The target was an acyl carrier protein from Actinomycetes, a member of a family of small proteins that carry growing acyl chains between enzymes. Its sequence was: MTADRVRALISAMAPDRGAPVEDGRRLIEDLGFDSLRLMELTVVLERAFDLPRYRPEELIGVRRVGDVVELIAGSLRAKGEPSEVRS

The site was a mostly helical surface where nonpolar side chains lay among charged ones. The binder was a nanobody, which started from this sequence: QWQLVESGGGLVQAGGSLRLSCTASGFLLSRHINAWYRQTAGNEREWVAFITSSGFPIYAKSVKGRFTISRDNAKNTVYLQMNSLKPEDTAVYYCATIAFDLRILSYEYYWGQGTPVTVSS

Folding the sequences together gives this model.
Amino acid sequence: MTADRVRALISAMAPDRGAPVEDGRRLIEDLGFDSLRLMELTVVLERAFDLPRYRPEELIGVRRVGDVVELIAGSLRAKGEPSEVRS
Amino acid sequence: QWQLVESGGGLVQAGGSLRLSCTASGFLLSRHINAWYRQTAGNEREWVAFITSSGFPIYAKSVKGRFTISRDNAKNTVYLQMNSLKPEDTAVYYCATIAFDLRILSYEYYWGQGTPVTVSS
Repeated sequence: MTADRVRALISAMAPDRGAPVEDGRRLIEDLGFDSLRLMELTVVLERAFDLPRYRPEELIGVRRVGDVVELIAGSLRAKGEPSEVRS
Repeated sequence: QWQLVESGGGLVQAGGSLRLSCTASGFLLSRHINAWYRQTAGNEREWVAFITSSGFPIYAKSVKGRFTISRDNAKNTVYLQMNSLKPEDTAVYYCATIAFDLRILSYEYYWGQGTPVTVSS
């Protein structure tokens, strides 16, 4: 499922490995991402899901794991691909 | 100046293996995302694999389980081990580095010259 793959990628790339990867977790404060690691994650997600480059304004308000799940799921729906997403 | 030089391409029979190498000069590969892309005539470059600055590998669906990306930081070299090759893997393979500029929230690709791979049936 899309949501599971997004969470798995976040888990694999998170600097802080002690916290479980749940939709409520904050990328910076709970999982230890910094600006470089967030941009790496963005590039990885774009290629993993075959998406065009995100514009910076599309990333505003993306602070938690669940926000990333919704961003990717929304982008896939815009391409016409089926997906299932949990908030 | 930043340079990437690929090597290891060639002719191989279907089912065979090749290992591509990409050596960087002027910068450290370990500080960036390193990538392999491939291109067939008349088409855009297709993503094959990433390795992140921390060493985490990610693969395109078409190659997952057959290809392995790795990096040797001491040699400043990234590799693509290609196993179970198919004729549809025939392409020019390009090494790339993705450099991020946090001041302007942008990233740029730096490309090698490419190394051709032909997989015969």

Residues are numbered sequentially along each chain, not by an antibody scheme. All structures and binding outcomes here were predicted from modeled complexes, not measured. In each round, a script made mutations in the best binder so far, called the template.

Round 1 combined T52->V, S54->E and Y107->W, and the variant was predicted to be a far weaker binder than the template. In CDR2, T52 had grazed target M13 and E40, and S54 had grazed target R37. In CDR3, Y107 had rested against target V43 and R53 and hydrogen-bonded to E46 and R53. The variant could not be placed reliably on the target, so there were no new contacts to show which mutation was responsible. The starting design remained the template.

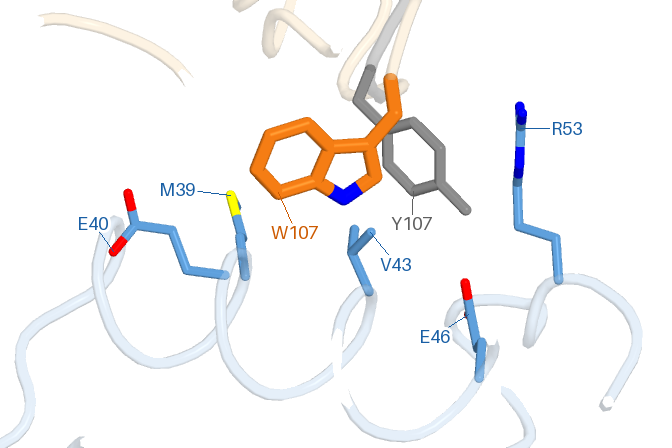
Binder mutation Y107->W, with the old side chain in gray, the new one in orange, and target M39, E40, V43, E46 and R53 in blue. Here and below, any dashes link polar atoms that lie close in one sampled model; some don't hold up in repeat predictions, and the text doesn't count them.

In round 2, I33->M, D101->N and Y109->D were together predicted to be detrimental to binding. In CDR1, M33 lay against target E40 and V43 as isoleucine had, and binder position 101 made no lasting contact either way. D109 formed a salt bridge with target R47, where the tyrosine had had no steady partner. Binder Y37 also gained a hydrogen bond to that arginine, while binder F50 lost its contact with target V43. The new polar contacts apparently did not cover the costs, and the set was dropped.

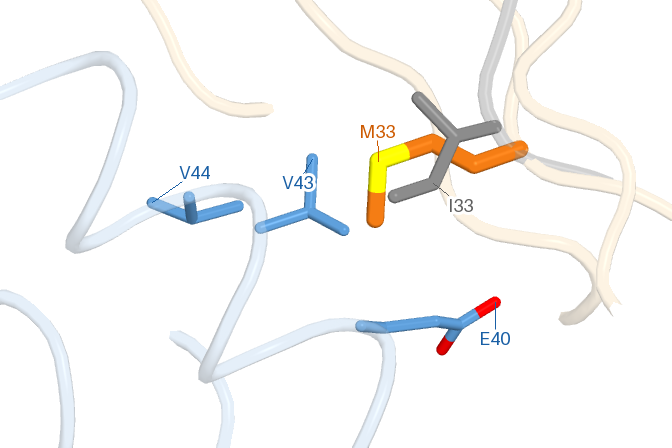
Binder mutation I33->M beside target E40, V43 and V44.

Round 3 tried T52->V alone, and the computed outcome against the template was a gain. Valine kept the threonine's light contact with target M13 and E40 and also brushed V44, although binder F56 came away from target M13. Replacing a hydroxyl with a methyl preserves the branched shape, and probably suited these partly nonpolar surroundings. V52 was carried forward.

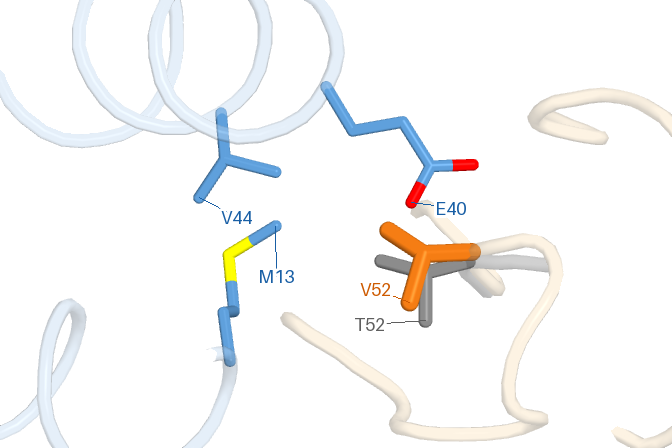
Binder mutation T52->V with target M13, E40 and V44.

The round 4 variant, with S53->Y and F100->V, showed reduced binding in the prediction. Binder S53 had made backbone and side-chain hydrogen bonds with target E40, which tyrosine gave up to lean on target R37. In CDR3, F100 had covered target L36, M39, E40 and V43, whereas the smaller valine reached only L36 and M39. Binder L102 and L105 also lost contact with target M39. Either the missing hydrogen bonds or the thinner packing could have explained the loss, and neither mutation was kept.

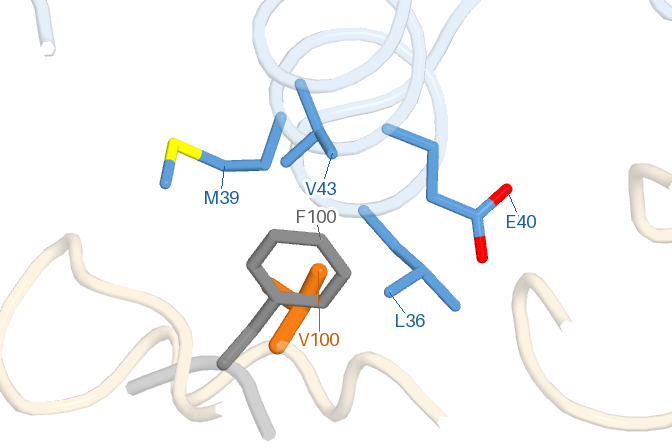
Binder mutation F100->V facing target L36, M39, E40 and V43.

After I33->M and S53->T in round 5, predicted binding was stronger. Binder T53 preserved the serine's hydrogen bonds to target E40 and added packing against it, and binder V52 now settled on that glutamate too. M33 retained the isoleucine's contacts with target E40 and V43. Threonine's extra methyl plausibly tightened the fit while sparing the hydroxyl, though the effects of the mutations could not be separated. Both entered the template.

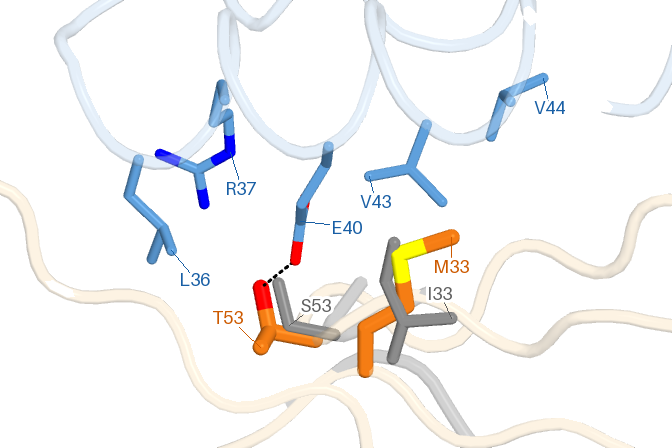
Binder mutations S53->T and I33->M near target L36, R37, E40, V43 and V44.

Round 6 introduced L102->I and Y107->S, giving a binder predicted to be about as effective as the template. I102 met target S35, L36 and M39 just as leucine had. S107 only skimmed target R53, giving up the tyrosine's packing and its hydrogen bonds to target E46 and R53. Those contacts may have been worth less than they appeared, unless the isoleucine compensated. The template was unchanged.

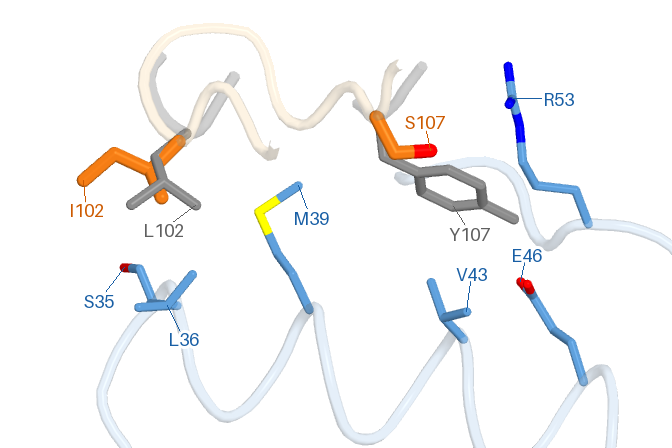
Binder mutations L102->I and Y107->S with target S35, L36, M39, V43, E46 and R53.

In round 7, F100->W, S106->M and Y107->N were computed to be strongly detrimental. W100 touched the same target residues as phenylalanine, and M106, like serine, only grazed target M39. N107 hydrogen-bonded to target R53 but lacked the tyrosine's contacts with V43 and E46. Binder L102 lifted off target S35 and L36, perhaps because the larger ring at position 100 disturbed the loop. Binder K61 also moved away from the like-charged target R5, which did not rescue the variant. The set was discarded.

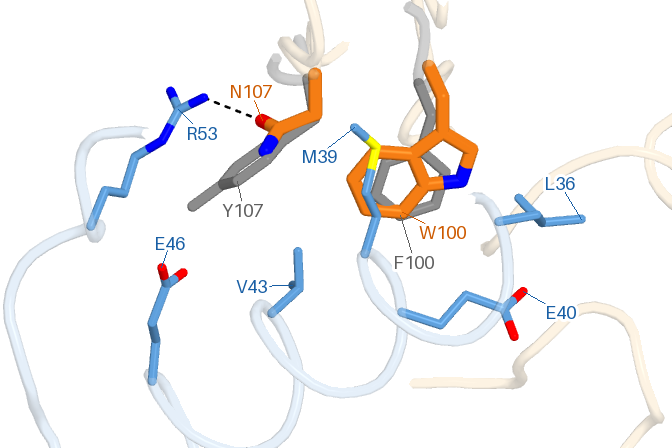
Binder mutations F100->W and Y107->N with target L36, M39, E40, V43, E46 and R53.

For S106->T in round 8, the predicted outcome relative to the template was a wash. Serine had made glancing contact with target M39, and threonine did the same with M39 and R53. The added methyl seemed to find little to press against, so binder S106 stayed.

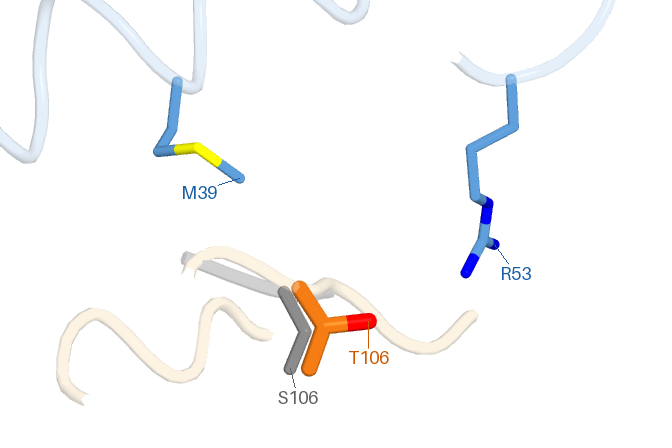
Binder mutation S106->T near target M39 and R53.

The round 9 variant, carrying F56->L, I58->V and Y107->N, showed essentially unchanged binding in the model. L56 kept the phenylalanine's contact with target A12 and added M13, while V58 sat on target V44 as isoleucine had. Of the tyrosine's interactions, N107 retained only hydrogen bonding to target R53. Its tolerance here suggested that the loss in round 7 owed more to the other mutations, or to their combination. Nothing was carried forward.

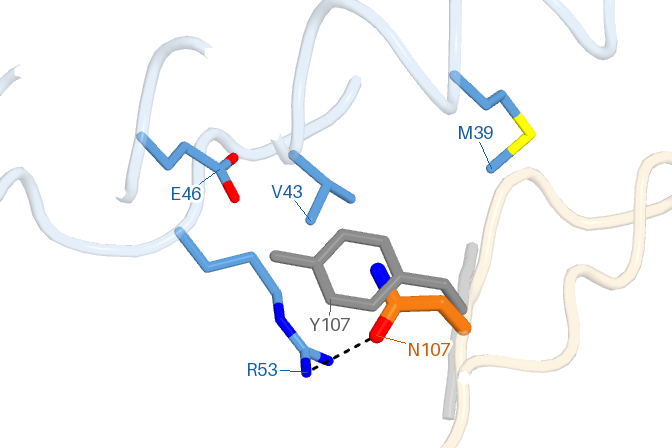
Binder mutation Y107->N beside target M39, V43, E46 and R53.

After I104->T in round 10, predicted binding was about the same. This CDR3 isoleucine had only brushed target P56, and threonine made no persistent contact. So marginal a touch probably contributed little, and the template kept I104.

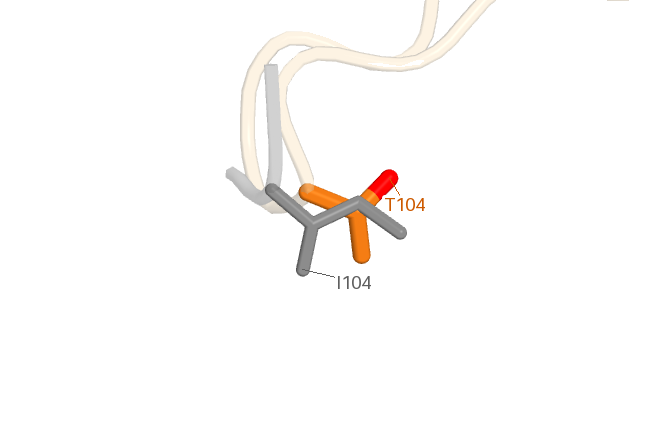
Close-up of binder mutation I104->T.

Round 11 paired M33->F with T53->H, producing what was expected to be a much weaker binder. F33 kept the methionine's contacts with target E40 and V43 and added V44. H53 packed against and hydrogen-bonded to target R37, but of the threonine's hold on target E40 only the backbone hydrogen bond survived. As in round 4, a ring at binder position 53 favored R37 at the expense of E40. That was plausibly a poor exchange, although crowding by F33 could also have contributed. Both were rejected.

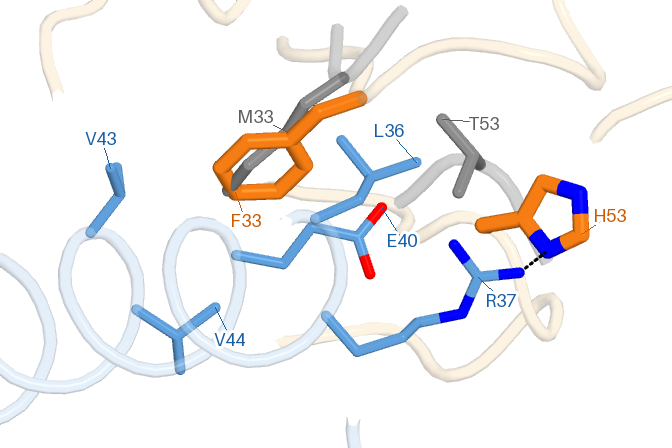
Binder mutations T53->H and M33->F with target L36, R37, E40, V43 and V44.

In round 12, F100->R, L102->Q and Y107->M were predicted to be highly detrimental. R100 hydrogen-bonded to target S35 and still lay on M39, but left L36, E40 and V43. Q102 lost the leucine's contacts with target S35, L36 and M39, and binder L105 came off target M39 and P56. M107 touched target M39 and V43 and kept the backbone hydrogen bond to R53, but not the bond to E46. Polar side chains probably made poor cover for this nonpolar patch, and the template stood.

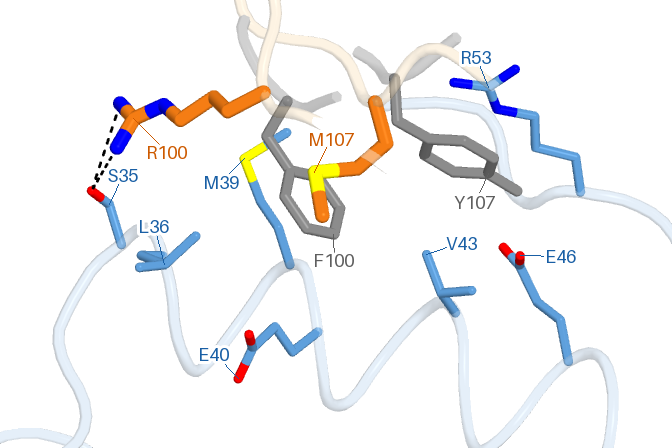
Binder mutations Y107->M and F100->R with target S35, L36, M39, E40, V43, E46 and R53.

Round 13 tested L28->T, and the computed outcome was neither a gain nor a loss. This CDR1 position had no steady contact with the target as either residue, consistent with a place outside the interface. The mutation was not retained.

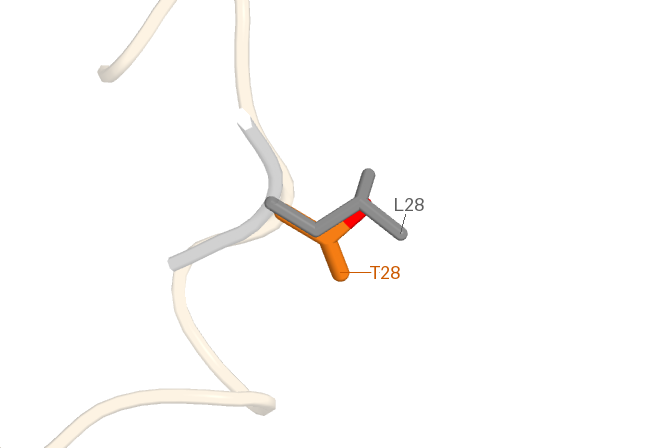
Close-up of binder mutation L28->T.

The round 14 variant, with I58->L and F100->L, showed sharply reduced predicted binding. Binder residue 58 shifted from target V44 to M13. L100 still met target M39 and E40 but no longer reached L36 or V43, and binder L105 lost target M39 and P56. New contacts of binder F56, I98 and Y107 with target R17, V43 and E46, respectively, did not compensate. Nonpolar character alone may not have sufficed at position 100, though the shift at 58 could have shared the blame. Neither mutation was adopted.

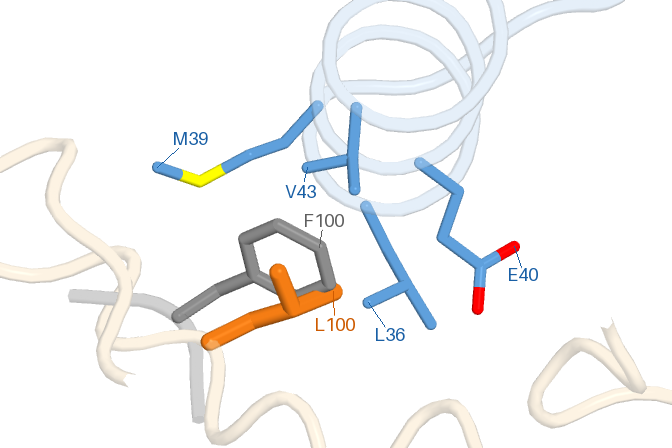
Binder mutation F100->L facing target L36, M39, E40 and V43.

After R31->N, D101->N and L105->F in round 15, modeled binding was much the same. Binder position 31 in CDR1 still had no stable contact, and N101 grazed target M39 where aspartate had had no partner. F105 kept the leucine's contact with target M39 and exchanged P56 for L59, apparently an even trade between nonpolar surfaces. The template was left as it was.

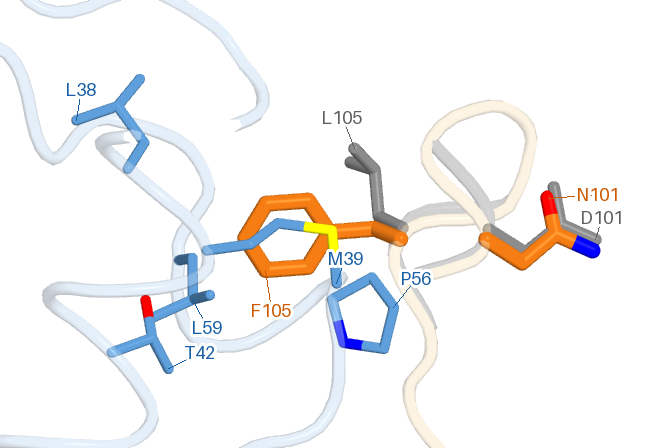
Binder mutations L105->F and D101->N near target L38, M39, T42, P56 and L59.

Round 16 combined A99->L, D101->N and E108->Y, and the variant was predicted to be a stronger binder than the template. None of these CDR3 positions held a steady target contact before or after, so their own contacts did not explain the gain. Elsewhere, binder Y107 picked up target M39, and binder K61 moved away from target R5. An indirect effect on loop shape or charge was possible, but no single mutation could be credited. All three joined the template.

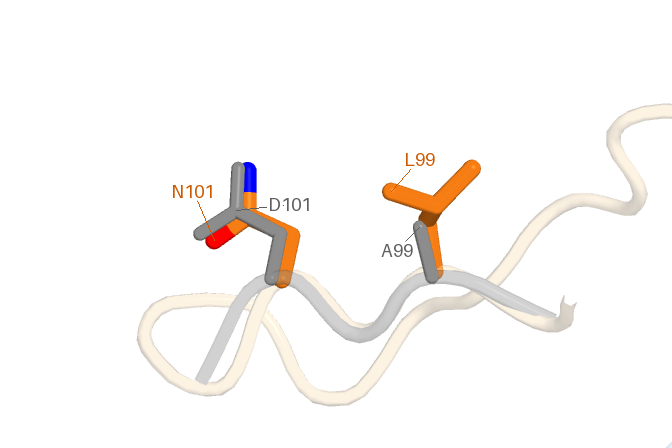
Close-up of binder mutations A99->L and D101->N.

In round 17, Y109->D alone was predicted to be severely detrimental. The tyrosine had only brushed target V43. As in round 2, aspartate formed a salt bridge with target R47, and binder Y37 hydrogen-bonded to the same arginine. Meanwhile, binder W47 lost its packing against target A48, and binder F50 lost target V44. The cost of stripping water from the charges, together with the loosened packing, may have outweighed the new bonds. Y109 was kept.

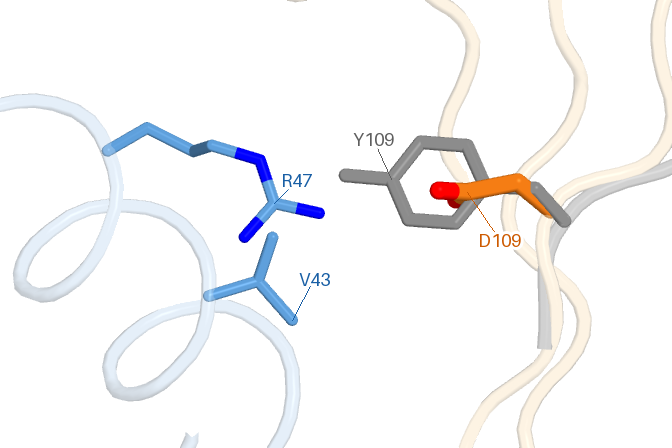
Binder mutation Y109->D beside target V43 and R47.

The best design overall was the template from round 16, which carried I33->M, T52->V, S53->T, A99->L, D101->N and E108->Y. It was predicted to bind far better than the starting design, and its interface was modeled with confidence. Its sequence was: QWQLVESGGGLVQAGGSLRLSCTASGFLLSRHMNAWYRQTAGNEREWVAFIVTSGFPIYAKSVKGRFTISRDNAKNTVYLQMNSLKPEDTAVYYCATILFNLRILSYYYYWGQGTPVTVSS

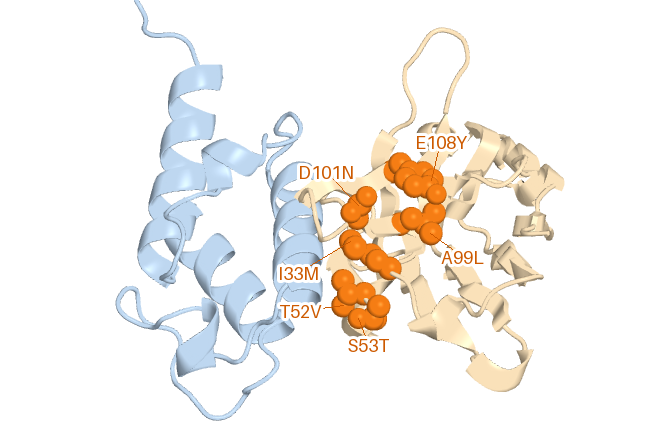
The whole final complex, with the target in pale blue, the binder in pale orange, and side chains that differ from the start as orange spheres.

On this target, the predictions favored a binder that covered L36, M39, V43 and V44 with close-fitting nonpolar side chains while hydrogen-bonding to E40. Phenylalanine seemed best suited to binder position 100: every variant with valine, leucine, tryptophan or arginine there fared worse, although each also carried other mutations. Binder L102 and L105 extended that cover over target M39, while binder M33, W47, F50 and I58 together spanned target V43, V44, R47 and A48. Around target E40, the predictions favored valine at binder position 52 and a small hydroxyl-bearing residue at 53, with threonine in the best design.

The predictions left room for similar nonpolar residues at binder positions 56, 102 and 105, and for smaller polar ones at 107 despite the tyrosine's extensive contacts. They argued against rings at 53, polar replacements at 100 and 102 together, and most directly aspartate at 109, where a new salt bridge came with the loss of neighboring packing.